User: A tyrosine on one strand of the target, a Streptomyces NAD(P)-dependent oxidoreductase, lies against two leucines of a nanobody's CDR3. These are the sequences.

Target: MSDTTPEPTTVTVIGLGNLGQVLARTFLDQGHKVTVWNRSPGKADELVARGATLAATPADAIAASDLVVICVLDYTAVRDLLTPAVGTLAGRVVVNVTSGIPDAARELGTWITGHGAAYVDGAVYAIPQTIGSPEAFVLYSGDEDAFGRYRTLLETLGRVEFVGSDAGLAAVYDVALLSGMYGMFAGFFQTVAVGGGGRAAGGGGAPPPPGAGRGG

Starting nanobody: QVQLVESGGGLVQAGDSLRVSCAGSGFFASLLIMGWFRQAPGKEREFVASISRHGITNYADSVRGRFTISRDNAESMMYLQMNSLKPEDTAVYYCAATEFLILGIPPPEYYQYWGQGTQVTVSS

Backbone model:
Amino acid sequence: MSDTTPEPTTVTVIGLGNLGQVLARTFLDQGHKVTVWNRSPGKADELVARGATLAATPADAIAASDLVVICVLDYTAVRDLLTPAVGTLAGRVVVNVTSGIPDAARELGTWITGHGAAYVDGAVYAIPQTIGSPEAFVLYSGDEDAFGRYRTLLETLGRVEFVGSDAGLAAVYDVALLSGMYGMFAGFFQTVAVGGGGRAAGGGGAPPPPGAGRGG
Amino acid sequence: QVQLVESGGGLVQAGDSLRVSCAGSGFFASLLIMGWFRQAPGKEREFVASISRHGITNYADSVRGRFTISRDNAESMMYLQMNSLKPEDTAVYYCAATEFLILGIPPPEYYQYWGQGTQVTVSS
């Protein structure tokens, strides 16, 4: 009720580890219709109590929403869960926030696009306690139009930056962001983000810092 | 859950090398960042090094070039190779891990799992 309530977005969250549960809960708390699935049973109970729908299979979960957010252990797990469900991918947007490396994101994105879905890769820089606040931020790369379509929903997780159409690009930033070059990145990204969207003129070196420019 | 146990500490002389190890149990694959911290008597715990699941490393300035962090995900092990040791490196060394990516050098409160520590003593 505190925001002007747009029509709820229907979203699927696949993967209910510590991060995935918080992502699903955050979408629920913002009034979205959330379907969830996890390979291990018993991880969805609190989310269902909050109003999520638990799908029986990955295919059912993917079919439930145009937007599918994937947050699982690694890219092998992403490929394994999607392979039996490839027939449900056409027309969907897959946002994969599973931790990975640039080449893995590019390969997965090509494979997903080959099955008729749009692919957006995401790298989450947050602890569970900061999700939904300006201290969290997520870098995205891949299909820019698909990202733009869901930008408002993705912003509920924290600060958002789209860094380019190369699906591997969000993962490239790990070197700078994990290495303590944060201060130099913060200056660069604030300039670029004000100017319109986070692509650095020099390529992939410039996401905005988490929490910069948001009140607490 | 993950449990972490350090080993390999001991008494060495200045200029020597020593390798400390961290053995993980439980769901080690979920650990996106692992690291080493150290604490000398009367001082606050300080960052030494970190390594992401995919091999991205960071080092404190005081150890850069002398220490090498490494990680073997298949064996559920993390290591700290400490070369050219100085008396100032004397401390209890702790391994730590988290399932989350965190900007920059994560402060200690962001790590979910901690070992009990192994003593490293460097005599002059």

Where is that tyrosine?

Reply: It is the target's Tyr125, touched by the binder's Leu101 and Leu103. Numbering runs sequentially along each chain, without an antibody scheme. All structures and mutation effects here are computed, not measured. Each step is compared with the parent, the best design so far.

User: Is binding lost with F100N plus L103I?

Reply: Yes, predicted binding declines sharply, and no reliable pose emerges. In the parent's CDR3, Phe100 covers target Asn18, Leu19, Ile127 and Pro128, while Leu103 meets target Tyr125, Phe137, Leu177 and Tyr182. Asparagine gives up a greasy ring and isoleucine moves a branch toward the backbone; either could be responsible.

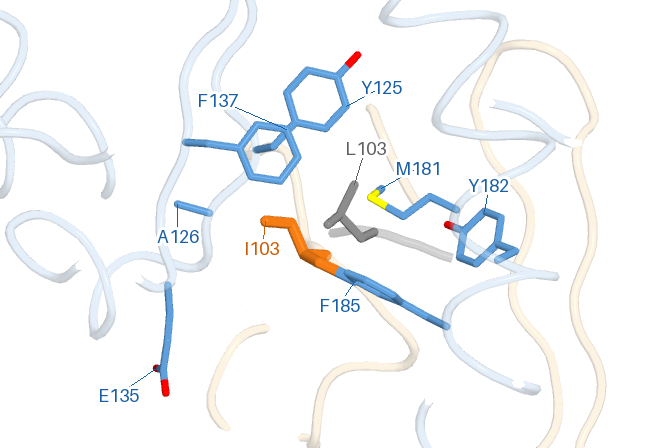
L103I, with the old side chain gray, the new one orange, and target residues including Tyr125, Phe137 and Tyr182 blue. Here and below, any dashes link polar atoms that lie close in one sampled model; the discussion ignores those that don't recur across predictions.

User: Would G104E compromise the hold on the target?

Reply: Probably severely, as the model cannot place the binder convincingly. Gly104 in CDR3 only grazes target Leu177 and Leu178. Glutamate adds bulk and charge beside these leucines, plausibly a poor match.

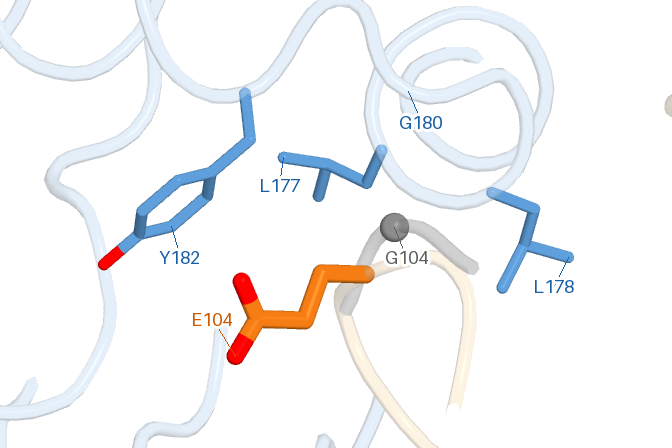
G104E laid onto the parent's pose, near target Leu177 and Leu178.

User: Is I56F bad news for binding?

Reply: Yes, very bad in the prediction. Ile56 in CDR2 rests on the target's helical Val175 and Leu178, and the mutant has no dependable pose. Phenylalanine is also hydrophobic, so its larger, flat shape is the likelier problem.

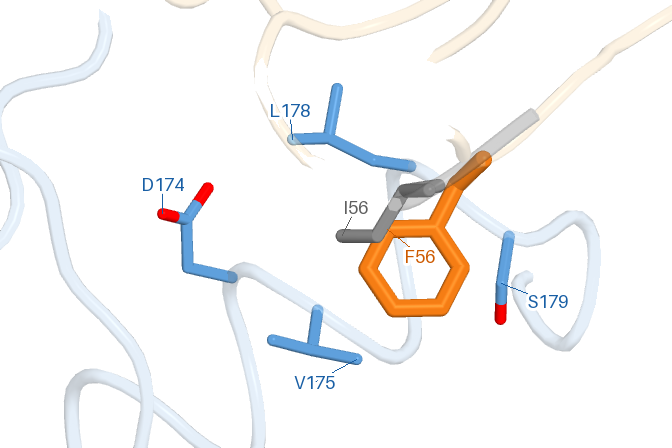
I56F beside target Val175 and Leu178.

User: Is L103V tolerated without loss of affinity?

Reply: No, predicted affinity falls steeply, leaving the placement uncertain. Valine is one carbon shorter and branches earlier, so it may not reach target Tyr125, Phe137, Leu177 and Tyr182 as leucine does.

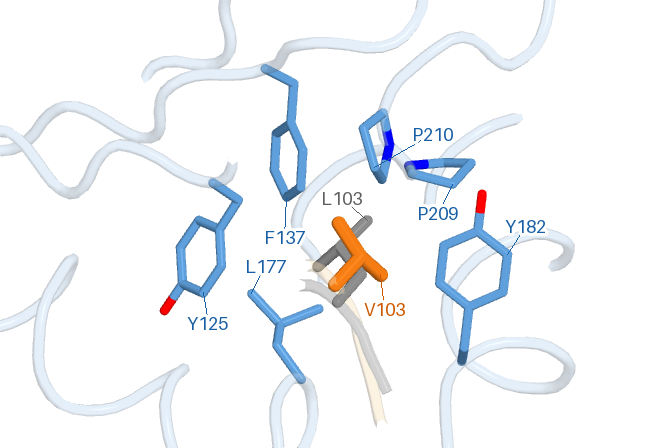
L103V laid onto the parent's pose, among target Tyr125, Phe137, Leu177 and Tyr182.

User: After A29M and R53Y, does the binder attach better?

Reply: No, it is expected to attach far less well, without a clear pose. Ala29 in CDR1 touches target Leu73, and Arg53 in CDR2 hydrogen-bonds to the backbone of target Leu73 and Ser99. Tyrosine may miss those bonds, or methionine may crowd the loop.

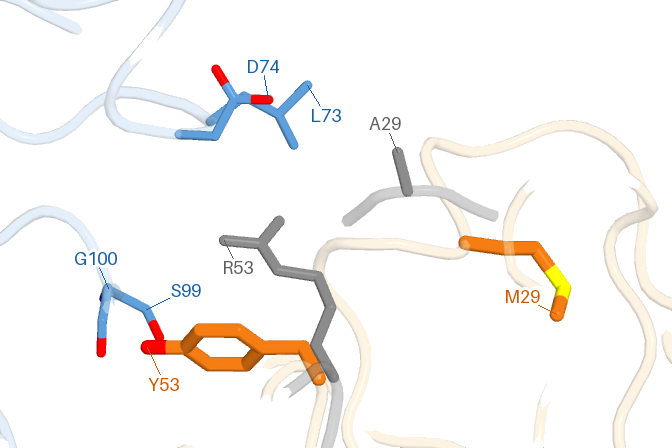
R53Y and A29M laid onto the parent's pose, near target Leu73 and Ser99.

User: Is binding lost with I56W and Y110K?

Reply: Yes, modelled binding drops heavily and the pose is unresolved. Tryptophan puts a still larger ring by target Val175 and Leu178, echoing I56F. But lysine also replaces the CDR3 ring lying on target Ile127, so the blame cannot be assigned.

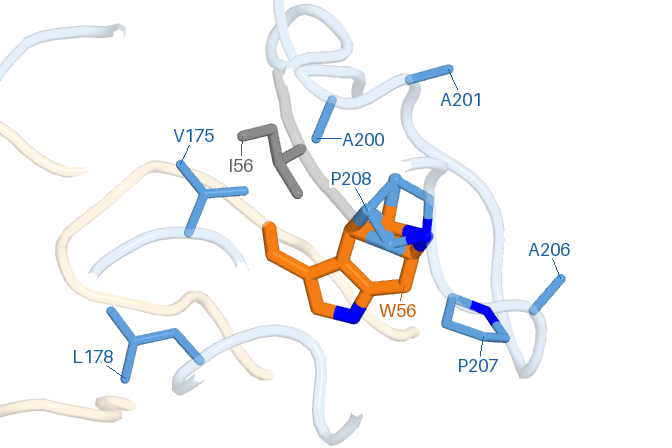
I56W beside target Val175 and Leu178.

User: Would H54S with P106S weaken the hold?

Reply: Unlikely; the predicted hold tightens greatly, and this becomes the parent. His54 in CDR2 hydrogen-bonds to target Ser99 and contacts target Gly100 and Ile101, whereas serine merely brushes Ile101. CDR3 position 106 makes no lasting contact either way. Elsewhere, binder Ile33 gains target Leu178, and binder Leu101 gains target Ala123 and Val124. The loops may settle more snugly, but neither mutation can be credited alone.

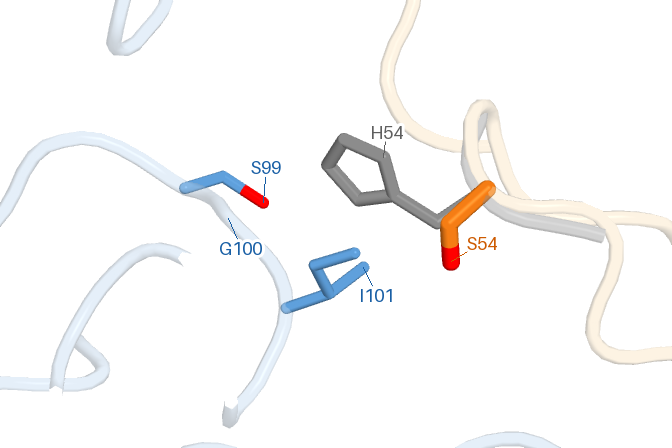
H54S beside target Ser99, Gly100 and Ile101.

User: Is L103A bad news for this parent?

Reply: Yes, predicted binding suffers badly, with no trustworthy pose. Leu103 now leans on target Phe137 and Leu177. Alanine's lone methyl would probably leave that hydrophobic space empty.

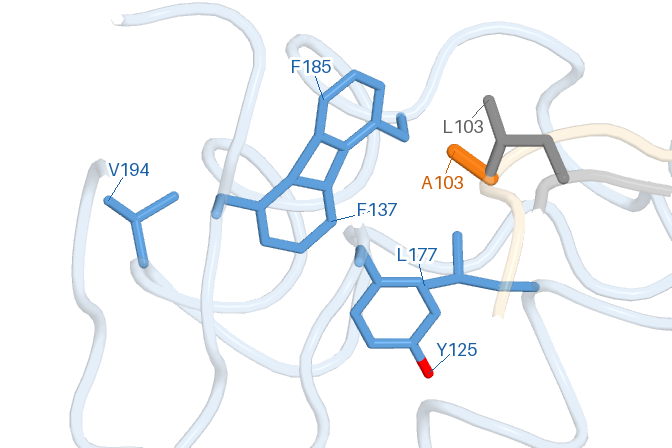
L103A among target Tyr125, Phe137 and Leu177.

User: Are S54Q and Y110S tolerated together?

Reply: No, much predicted affinity is lost, along with any definite placement. Glutamine restores bulk where Ser54 just skims target Ile101, and serine removes Tyr110's ring from target Ile127. Crowding and lost packing are both possible.

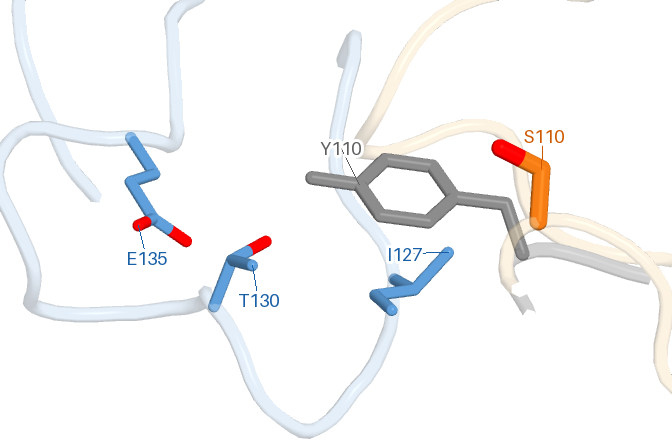
Y110S laid onto the parent's pose, near target Ile127 and Thr130.

User: After G104P, does the binder attach better?

Reply: Yes, it is predicted to attach better, and the mutation is carried forward. Gly104's backbone hydrogen bond with target Leu177 gives way to proline packing against target Leu178. Binder Ile105 gains target Tyr182, while binder Ile56 loses target Asp174. Unlike glutamate, proline is compact and nonpolar, and it may steady the loop in a useful shape.

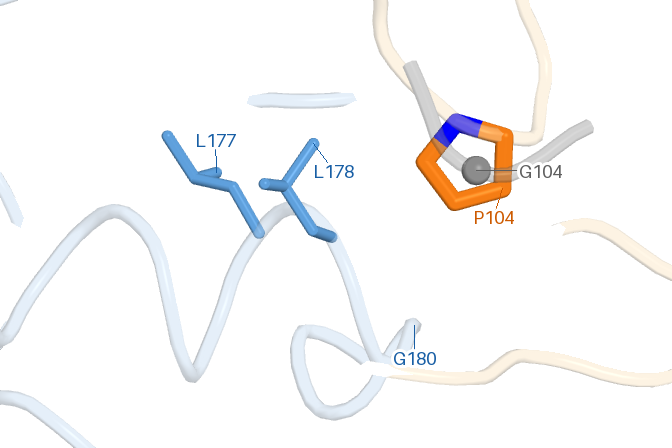
G104P beside target Leu177 and Leu178.

User: Is binding lost with R53I and L103V?

Reply: Yes, computed binding collapses and no firm pose remains. Isoleucine's side chain cannot make Arg53's hydrogen bond to the target's Leu73 backbone, and valine shortens the reach toward target Tyr125, Phe137 and Leu177. L103V alone is harmful in the starting design, so R53I's share is unclear.

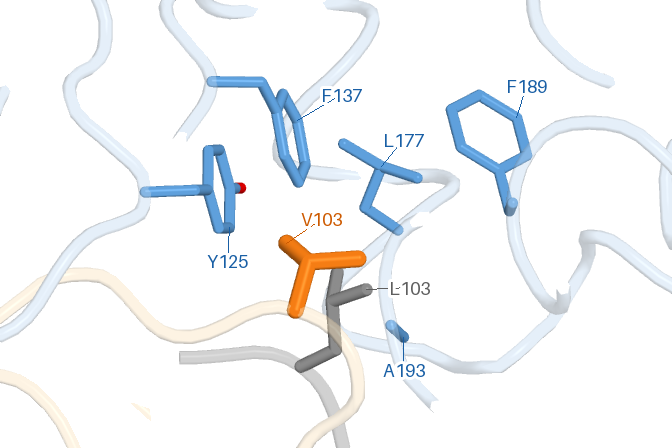
L103V laid onto the parent's pose, near target Tyr125, Phe137 and Leu177.

User: Would P104M with Q112H compromise the hold?

Reply: Yes, probably drastically, with no credible pose predicted. Methionine trades the rigid ring on target Leu178 for a long, flexible chain, which may unsettle CDR3. Gln112, also in CDR3, hardly reaches target Asn18, though histidine there could still contribute.

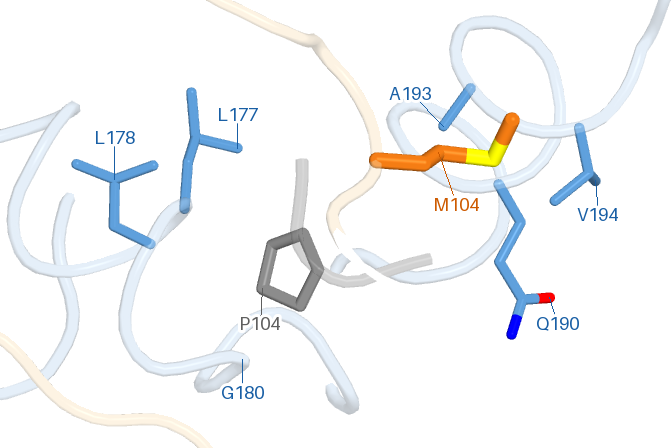
P104M laid onto the parent's pose, near target Leu177 and Leu178.

User: Is R53M bad news?

Reply: Yes, predicted binding is far weaker. Arg53's hydrogen bond to the target's Leu73 backbone disappears, and methionine finds no stable contact. The pose shifts, separating binder Asn58 from target Ser179 and binder Leu103 from target Leu177. Methionine is long but lacks arginine's donor groups, suggesting that this bond helps position the whole binder.

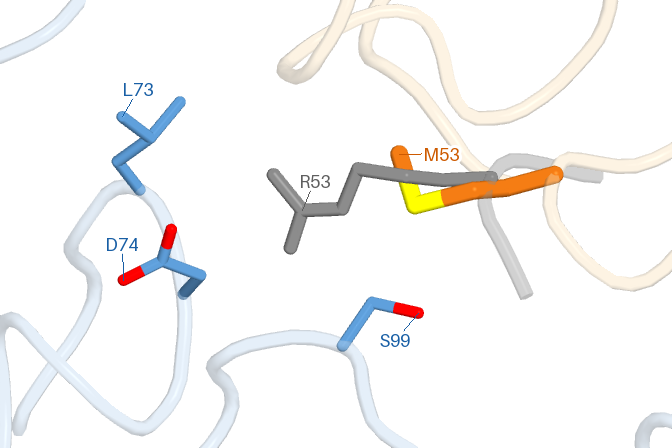
R53M near target Leu73, Asp74 and Ser99.

User: Are L32K and P107K tolerated?

Reply: No, modelled affinity drops substantially. Lys32 in CDR1 touches target Ser99 as leucine does, and CDR3 position 107 has no persistent contact before or after, so the local contacts explain little. The binder shifts, however: its Pro104 leaves target Leu178 and its Ile105 leaves target Tyr182. Binder Asn58 gains a hydrogen bond to the target's Leu178 backbone and binder Glu99 packs against target Asn18, apparently without compensating.

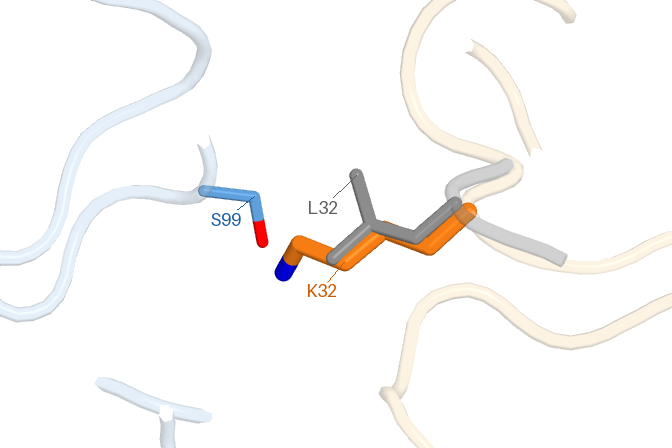
L32K beside target Ser99.

User: After S50E and L103F, does the binder attach better?

Reply: No, predicted attachment is much poorer and the pose doubtful. Ser50 in CDR2 has no regular target contact, but glutamate adds size and charge there. Phenylalanine may overfill Leu103's space by target Tyr125, Phe137 and Leu177. Either could explain it.

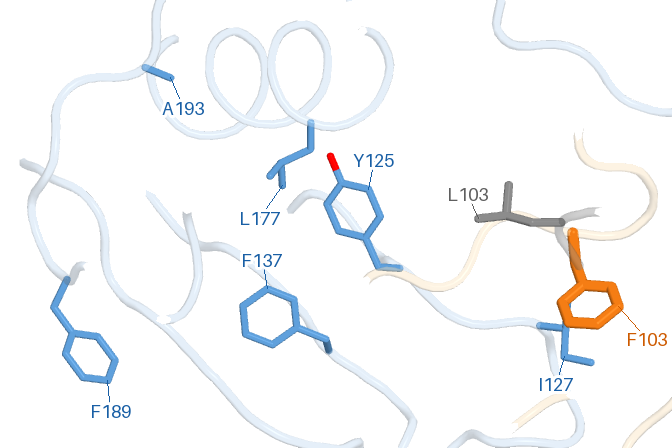
L103F among target Tyr125, Phe137 and Leu177.

User: Which design comes out best overall?

Reply: The one carrying H54S, P106S and G104P, which is predicted to bind far better than the start, with a confidently modelled interface.

Its sequence: QVQLVESGGGLVQAGDSLRVSCAGSGFFASLLIMGWFRQAPGKEREFVASISRSGITNYADSVRGRFTISRDNAESMMYLQMNSLKPEDTAVYYCAATEFLILPISPPEYYQYWGQGTQVTVSS

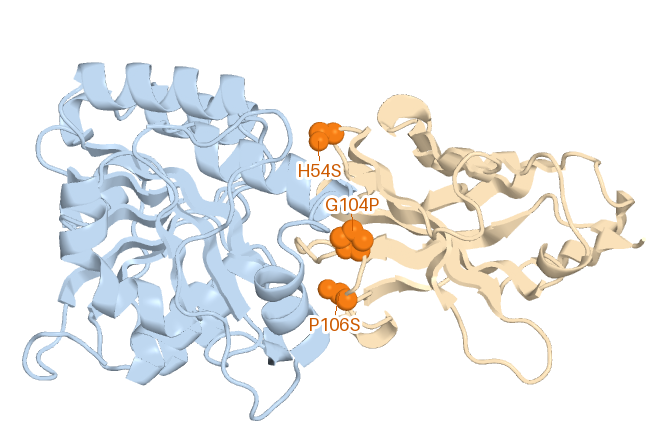
The final complex, with the target pale blue, the binder pale orange and the changed side chains as orange spheres.

User: What does this target want from a binder?

Reply: The predictions favor closely fitted hydrophobic side chains, supported by a polar anchor. Single mutations give the clearest evidence: leucine at binder position 103 against target Tyr125, Phe137 and Leu177; isoleucine at 56 against target Val175 and Leu178; proline at 104 against target Leu178; and arginine at 53, bonding to the target's Leu73 backbone.

Serines at binder positions 54 and 106 are favored as a pair. The binder's Phe100 and Tyr110 cover target Ile127 and seem worth keeping, though each is changed only alongside another mutation. Its Leu101 lines the target strand from Ala123 to Tyr125, and its Ile105 reaches target Tyr182, Ala193 and Val194; neither is tested.

The predictions discourage shortening the binder's Leu103, putting an aromatic ring at 56 or glutamate at 104, and giving up the hydrogen-bonding side chain at 53.